Designing a minibinder against a PD(D/E)XK endonuclease domain-containing protein

The target is a PD(D/E)XK endonuclease domain-containing protein from Pseudomonadota.

Target sequence, possibly a single domain: MTIATRPAQIVGNIGLYHACYKLSVHNWNVMPTSRNARGVDIICFSLDGARMLSMQVKTLSKRTAVPMGTNLDKIMGDFWIIVAGIALPDGPITYILLPHEVRAMTVQAKTGSYWLQHKHYATDAFKEAWGRIGSGH

Starting binder sequence: DEEEKIGKYKLTIKDDKGNKYSYTAKATLKKFLKEAEKIIKKLIKKEKGDPDDYIIDLTKGPNGNIPGLITFRDKKKSKDDYRYLVMVIRRLDK

The predicted pose of the binder on its target:
Amino acid sequence: MTIATRPAQIVGNIGLYHACYKLSVHNWNVMPTSRNARGVDIICFSLDGARMLSMQVKTLSKRTAVPMGTNLDKIMGDFWIIVAGIALPDGPITYILLPHEVRAMTVQAKTGSYWLQHKHYATDAFKEAWGRIGSGH
Amino acid sequence: DEEEKIGKYKLTIKDDKGNKYSYTAKATLKKFLKEAEKIIKKLIKKEKGDPDDYIIDLTKGPNGNIPGLITFRDKKKSKDDYRYLVMVIRRLDK
Repeated sequence: MTIATRPAQIVGNIGLYHACYKLSVHNWNVMPTSRNARGVDIICFSLDGARMLSMQVKTLSKRTAVPMGTNLDKIMGDFWIIVAGIALPDGPITYILLPHEVRAMTVQAKTGSYWLQHKHYATDAFKEAWGRIGSGH
Repeated sequence: DEEEKIGKYKLTIKDDKGNKYSYTAKATLKKFLKEAEKIIKKLIKKEKGDPDDYIIDLTKGPNGNIPGLITFRDKKKSKDDYRYLVMVIRRLDK
């Protein structure tokens, strides 16, 4: 297994830290979870503590489909963040989606596995759309 | 020590379906956390989880807030079907 690539945990960490940085720039207090799985990767809360958001982060080395497994009930959080292309020279592009959008755009292959194709998530509506999440102000 | 002084605290919980719950009381933080845990267990049981098998991650937030994430399994024992609650404890008289 070569990887032009990093181990999957390191790939995931890169995307996690990138999302945390971007959310912090938008004045959220950011709590990455310490649990290493479970689907919710980040909790954000506003400065006054009155608003709480949860995020799922998916990180891709290149601009490829997101593997969704066989059970779409695992799609969770208030927002879904896709950090794509972390291994590319131009750096990552981040896409901000809602769970219901992820569910609606995910397709099932003949093998039974679900995939969220790059052409479906990589649109102008989602690209760097941090305003969809708002500000922790 | 702040944990030993009586304060006015509010717990807010949002589940993964968007339902919100709150509880406010004057108590020491230690006592308030005990009540918060009882509420969390009731909510897990309401959602068909095991109220004795969950993980809670708490941290320090700004202005003394205590945000947290609670993760639990459905009693149907689907090992990959974790559910969650998001919470914050705010001190109102500070």

The structures and binding effects below are all computed, so treat them as plausible guesses that have not been measured.

Design 1. Leu69Glu puts a charge on a binder strand, where the leucine rests against target Thr33, Val40 and Ile43. With this edit in place, predicted binding falls sharply. The binder no longer has a reliable placement on the target, probably because burying a carboxylate on this largely hydrophobic patch is costly. The starting binder remains the working design.

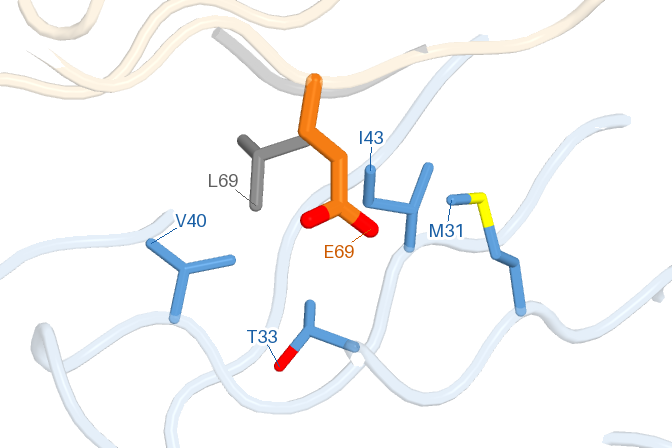
Leu69Glu overlaid on the earlier pose, with the old side chain gray, the new one orange, and target Met31, Thr33, Val40 and Ile43 blue. The close-ups each come from a single predicted structure, whose polar contacts are dashed; the text counts only contacts that most of the models share.

Design 2. Tyr82Gln replaces a binder tyrosine that lies against target Arg38 and hydrogen-bonds to it. The variant's predicted affinity, set against the working design, comes out about even. The glutamine only grazes target Met76, while binder Lys14 picks up contact with target Met52. The tyrosine's hold on the arginine seems dispensable, but the edit is not kept.

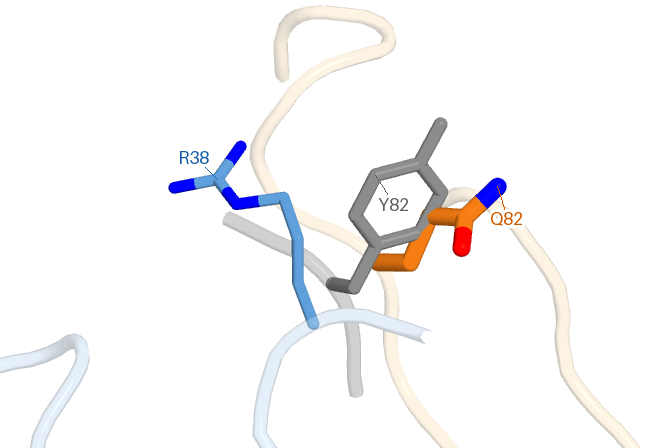
Tyr82Gln beside target Arg38.

Design 3. Lys14Asn, Thr71Ser and Tyr84Gly come together. Binder Lys14 forms a salt bridge with target Asp78 and a hydrogen bond to the Met52 backbone, and binder Thr71 contacts target Arg35 and Arg38. Binder Tyr84 covers target Val40 and Met76 while hydrogen-bonding to Ser54 and the Gly77 backbone. I expect this combination to weaken binding greatly. No trustworthy complex emerges, and the edits are dropped. Losing the whole aromatic side chain is a plausible cause, though the three effects cannot be separated.

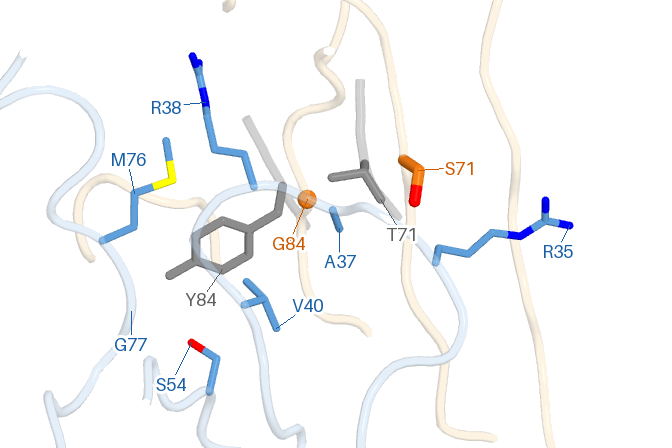
Tyr84Gly and Thr71Ser, with target residues including Arg35, Arg38, Val40, Ser54 and Met76.

Design 4. Tyr84Lys changes only that tyrosine, with its ring against target Val40 and Met76 and its hydrogen bonds to Ser54 and Gly77. The predicted outcome is a large loss of binding. Again the binder cannot be placed with confidence. Lysine is long, but a flexible, charged chain is probably a poor substitute for a flat ring with a well-placed hydroxyl. Tyr84 stays.

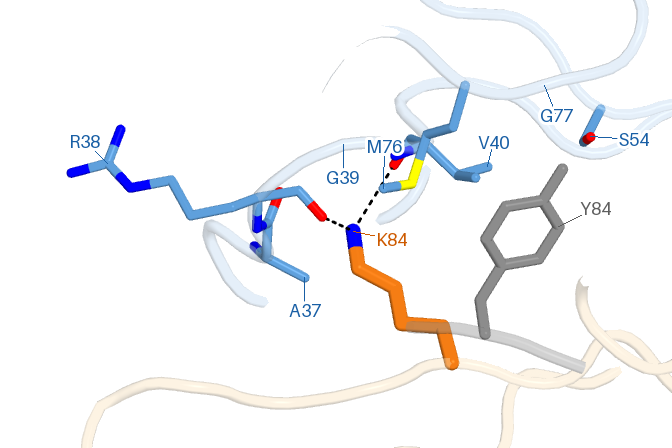
Tyr84Lys among target residues including Val40, Ser54, Met76 and Gly77.

Design 5. Tyr82Asp puts an acid where the binder's tyrosine meets target Arg38. With the aspartate in place, modelled binding stays roughly level. It touches target Ala37 and Arg38 without forming a salt bridge, and target F45's neighbour on the binder switches from Pro62 to Val88. Simply bringing opposite charges together apparently adds little here, and the working design keeps Tyr82.

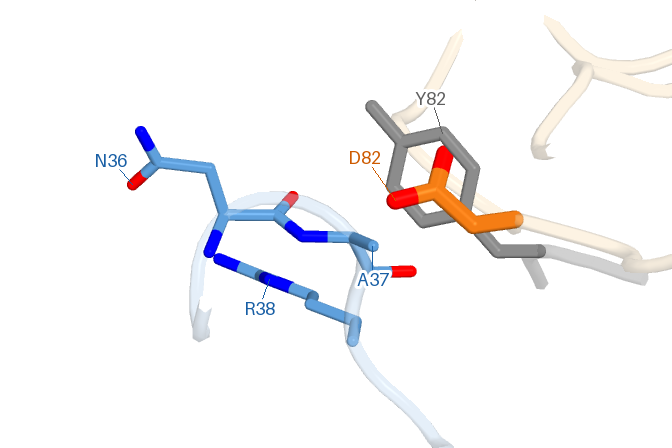
Tyr82Asp with target Asn36, Ala37 and Arg38.

Design 6. Gly61Leu, Pro67Ala and Val88Gln alter three binder strands. Beforehand, Gly61 scarcely reaches target Phe45, Pro67 sits against that ring, and Val88 touches target Met52. In predicted affinity, this variant comes out ahead of the working design. Leu61 takes over from binder Pro62 against target Asn29 and Phe45, and Ala67 keeps its contact with the ring. Gln88 also meets Phe45 and hydrogen-bonds to the backbone of target Gly49. Fuller packing around the phenylalanine plus a polar anchor may explain the gain, though no single edit can claim it. All three are carried forward.

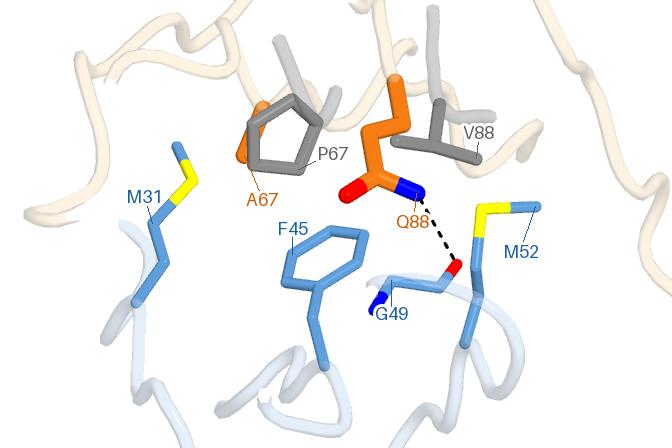
Val88Gln and Pro67Ala with target Met31, Phe45, Gly49 and Met52.

Design 7. Asp57Tyr replaces a binder strand residue that now hydrogen-bonds to target Ser34. My guess from the prediction is that this weakens binding severely. The tyrosine leans on target Met31 instead, while binder Ile55 and Thr71 lose target Arg38 and binder Asp81 loses its bond to target Asn71. I suspect the bulky ring disturbs the fit beyond the one hydrogen bond it replaces. The edit is discarded.

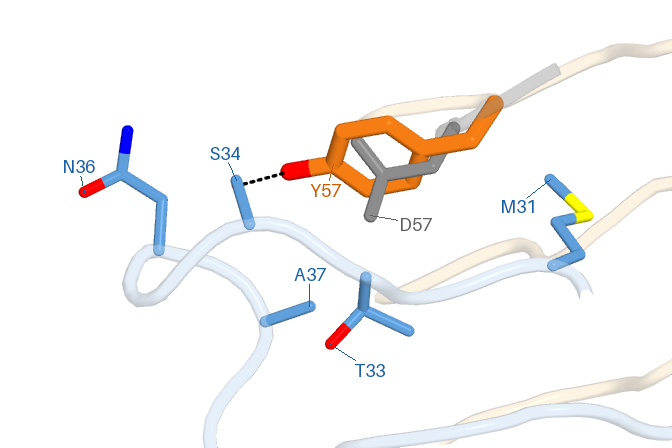
Asp57Tyr with target Met31, Thr33, Ser34, Asn36 and Ala37.

Design 8. The edits are Thr12Leu, Thr59Ser and Gln88Val. Binder Thr12 brushes target Met52, Thr59 rests on target Met31, and Gln88 engages target Phe45 and the Gly49 backbone. The computed outcome is a loss of binding. Leu12 makes only glancing contacts, Ser59 still touches Met31, and Val88 lies against Phe45 and Met52. Valine's side chain cannot make the backbone hydrogen bond, which is a likely cost, although this design does not isolate it. None of the edits is kept.

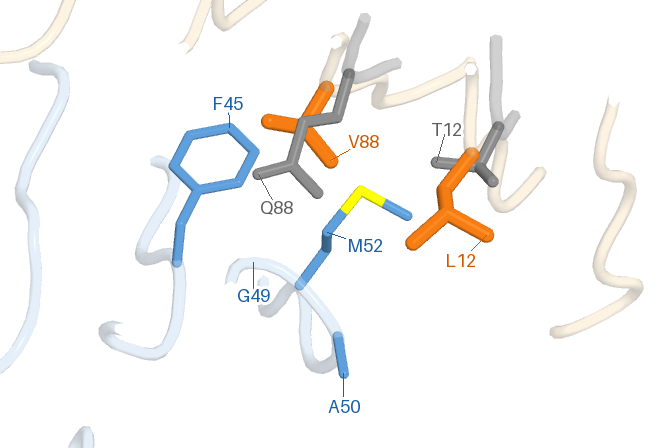
Gln88Val and Thr12Leu with target Phe45, Gly49, Ala50 and Met52.

Design 9. Val86Ile adds one carbon to a binder strand residue seated among target Ile43, Phe45 and Met52. With isoleucine in place, predicted binding rises. It keeps Ile43 and Met52 and, in this structure, trades Phe45 for target Leu53. The larger side chain probably fills this hydrophobic site better while retaining the beta branching that suits a strand. Ile86 joins the working design.

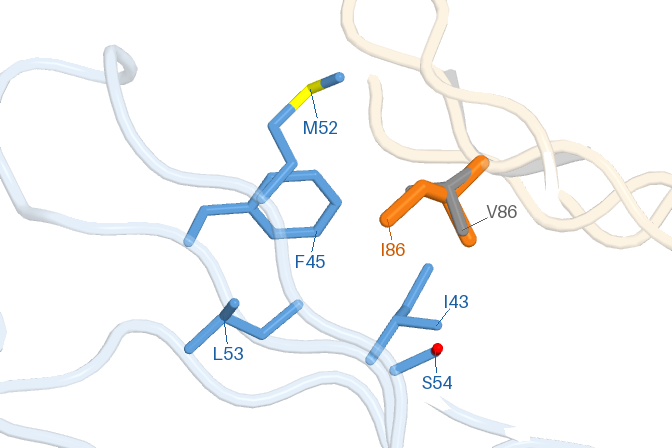
Val86Ile with target Ile43, Phe45, Met52, Leu53 and Ser54.

Design 10. Thr12Arg lengthens a binder side chain that now rests on target Met52. Set against the working design, the variant's computed affinity comes out about even. The arginine keeps that contact and adds a hydrogen bond to the backbone of target Gly49. The cost of ordering such a flexible side chain may cancel the benefit of the bond, and Thr12 is retained.

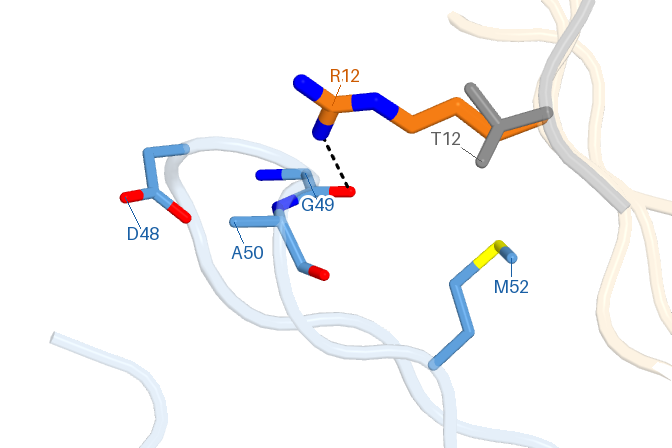
Thr12Arg with target Asp48, Gly49, Ala50 and Met52.

Design 11. Thr71Glu, Tyr84Trp and Gln88Asn are combined. Binder Thr71 touches target Arg38, Tyr84 sits on target Val40, Ser54 and Met76 with a hydrogen bond to the serine, and Gln88 engages target Phe45 and Gly49. I expect these edits to weaken binding greatly. The binder shifts on the target: Glu71 bonds to target Ser34, Trp84 swaps the Ser54 bond for one to the Arg38 backbone, and Asn88 keeps Gly49 but leaves Phe45 for target Met52. Binder Leu69 also loses target Val40. Several new polar contacts apparently fail to repay the disturbed fit, so the working design stands.

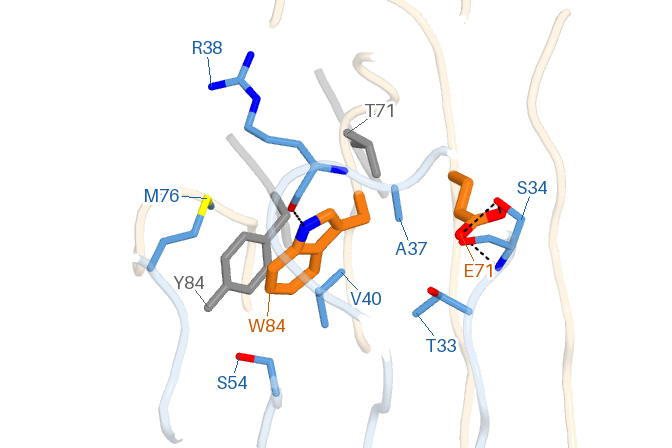
Tyr84Trp and Thr71Glu, with target residues including Ser34, Arg38, Val40, Ser54 and Met76.

Design 12. Gln88Val now comes alone, replacing the glutamine that touches target Phe45 and bonds to the Gly49 backbone. The modelled outcome is a large loss of binding. Valine contacts target Phe45 and Met52 but makes no hydrogen bond, and binder Lys14 and Leu69 lose their packing against target Met52 and Val40, respectively. This isolates the value of Gln88 in the present background, probably because it reaches both the ring and the backbone. The glutamine stays.

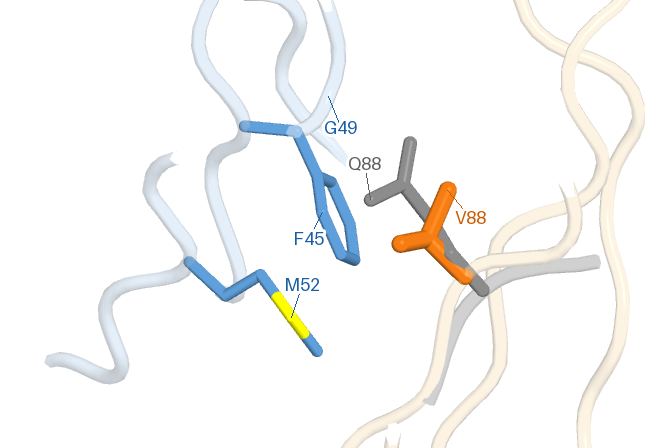
Gln88Val with target Phe45, Gly49 and Met52.

Design 13. Asp81Ser edits a binder loop, where the aspartate hydrogen-bonds to target Asn71 and lies near target Asp73. With serine there, predicted binding rises. Ser81 hardly touches either residue, but binder Lys77 now meets Asp73 and binder Ser78 bonds to Asn71. Removing the repulsion between two acids likely lets the rest of the loop settle against the target. The edit is carried forward.

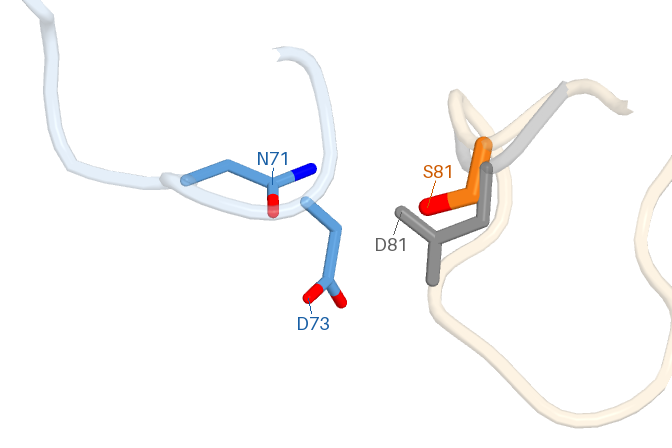
Asp81Ser with target Asn71 and Asp73.

Design 14. Next come Lys14Phe, Leu58Met and Tyr84Ile. Binder Lys14 holds target Met52 and Asp78, Leu58 skims target Met31, and Tyr84 engages target Val40, Ser54 and Met76. The variant's predicted affinity comes out far behind that of the working design. Phe14 retains only packing against Met52, Met58 stays marginal, and Ile84 reaches only Val40. The missing polar bonds at 14 and 84 are reasonable suspects, though their shares are unknown. All three edits are dropped.

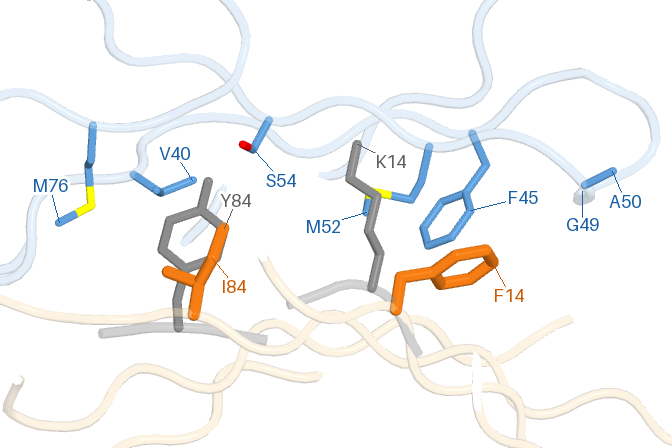
Tyr84Ile and Lys14Phe, with target residues including Val40, Met52, Ser54 and Met76.

Design 15. Leu61Arg, Gly68Pro and Arg73Glu all fall on binder strands. Leu61 lies against target Asn29 and Phe45, Gly68 grazes target Met31 and Ile43, and binder Arg73 has no consistent partner on the target. My guess from the model is that the set weakens binding severely. Neither Arg61 nor Glu73 holds a target contact, Pro68 presses on Met31 and Ile43, and binder Lys77 loses a salt bridge to target Asp73. Either the lost leucine packing or proline's tendency to disrupt strands could be responsible. The working design is unchanged.

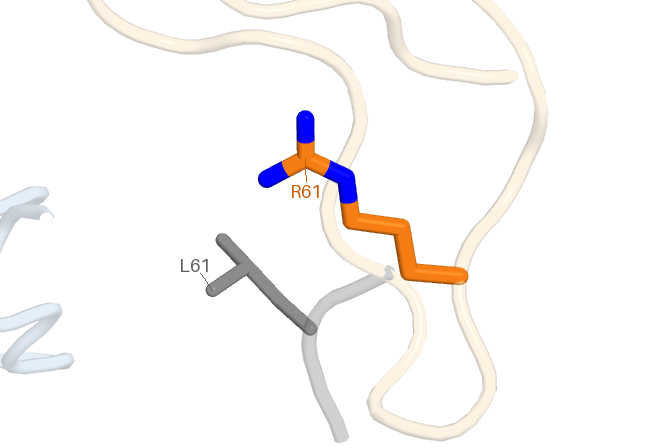
Leu61Arg, with the old binder overlaid on the new pose and no target residue near enough to draw.

Design 16. Lys14Glu reverses the charge of the binder residue that pairs with target Asp78, lies along target Met52 and bonds to its backbone. The predicted outcome is a steep loss of binding. Those interactions vanish, the glutamate sits near Asp78, and binder Thr12 also loses Met52. Turning attraction into repulsion is the natural explanation, and it mirrors design 13. Lys14 is kept.

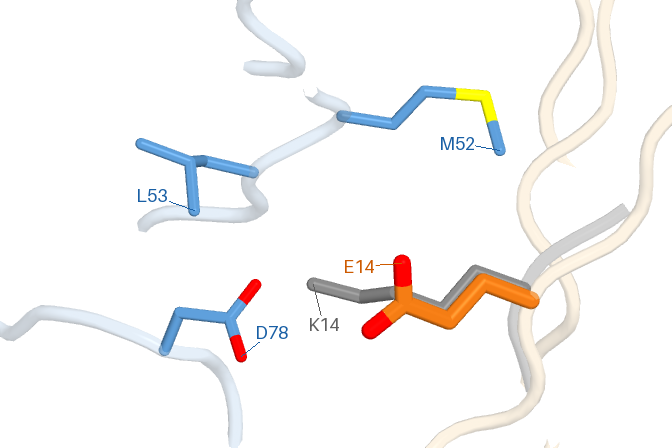
Lys14Glu with target Met52, Leu53 and Asp78.

Design 17. Thr59Gly removes the binder side chain that rests on target Met31. With glycine in place, computed binding rises. Position 59 now only brushes Met31, while binder Asp57 regains its bond to target Ser34, Tyr84 reaches target Gly77, and Ile55 slips off target Arg38. Less bulk may let the neighbours seat better, but the contacts do not clearly explain the gain. Gly59 enters the working design.

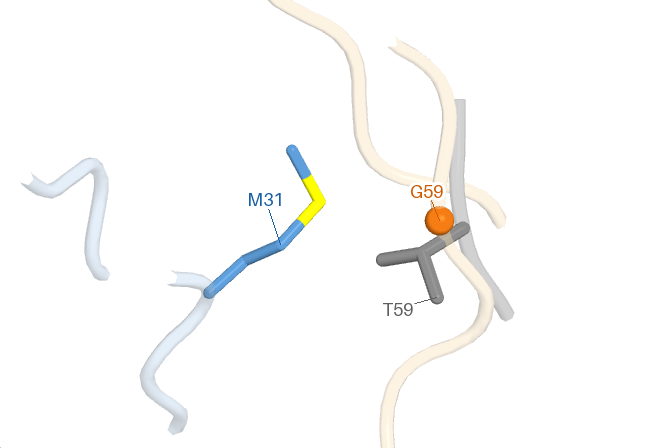
Thr59Gly beside target Met31.

Design 18. Ile55Asp, Asp57Ile and Lys79Pro arrive together. Binder Ile55 just reaches target Arg38, Asp57 bonds to target Ser34, and Lys79, in a loop, grazes target Asn71. Against the working design, predicted affinity comes out about even. Asp55 forms a salt bridge with Arg38, Ile57 gives up the hydrogen bond for faint contacts, and Pro79 has no steady partner. Gains and losses may cancel, which also suggests that design 7 suffers from more than the missing Ser34 bond. These edits are not adopted.

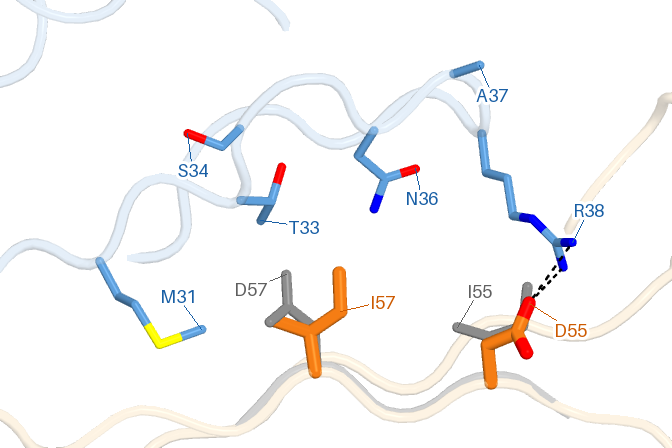
Asp57Ile and Ile55Asp, with target residues including Met31, Thr33, Ser34 and Arg38.

The best overall is design 17, carrying Thr59Gly, Gly61Leu, Pro67Ala, Asp81Ser, Val86Ile and Val88Gln. It is predicted to bind far better than the starting binder, and its interface is modelled with confidence.

Final binder sequence: DEEEKIGKYKLTIKDDKGNKYSYTAKATLKKFLKEAEKIIKKLIKKEKGDPDDYIIDLGKLPNGNIAGLITFRDKKKSKDSYRYLIMQIRRLDK

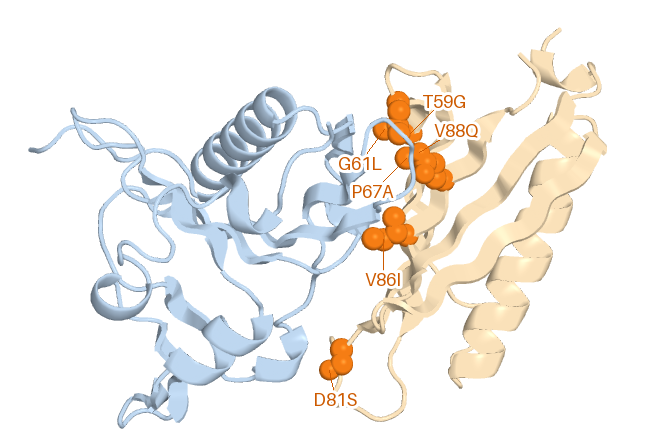
The whole final complex, with the target pale blue, the binder pale orange, and side chains that differ from the start as orange spheres.

For this target, the predictions favor binder strands that lay hydrophobic side chains over target Val40, Ile43, Phe45 and Met52. That means leucine at binder position 69 and isoleucine at 86, with Leu61 and Ala67 against the phenylalanine, although those two are never tested alone. Three binder residues combine packing with polar anchoring: Lys14 supplies a positive charge for target Asp78, Tyr84 offers a ring and a hydroxyl at target Ser54, and Gln88 extends an amide to the target's Gly49 backbone.

The predictions also favor glycine at binder position 59 and a small, neutral serine at 81, while 12 and 82 tolerate the single edits tried. They argue against acids near target Asp73 or Asp78, a charged replacement for binder Leu69 or Tyr84, a bulky ring at 57, and gaining polar contacts at the expense of the central fit.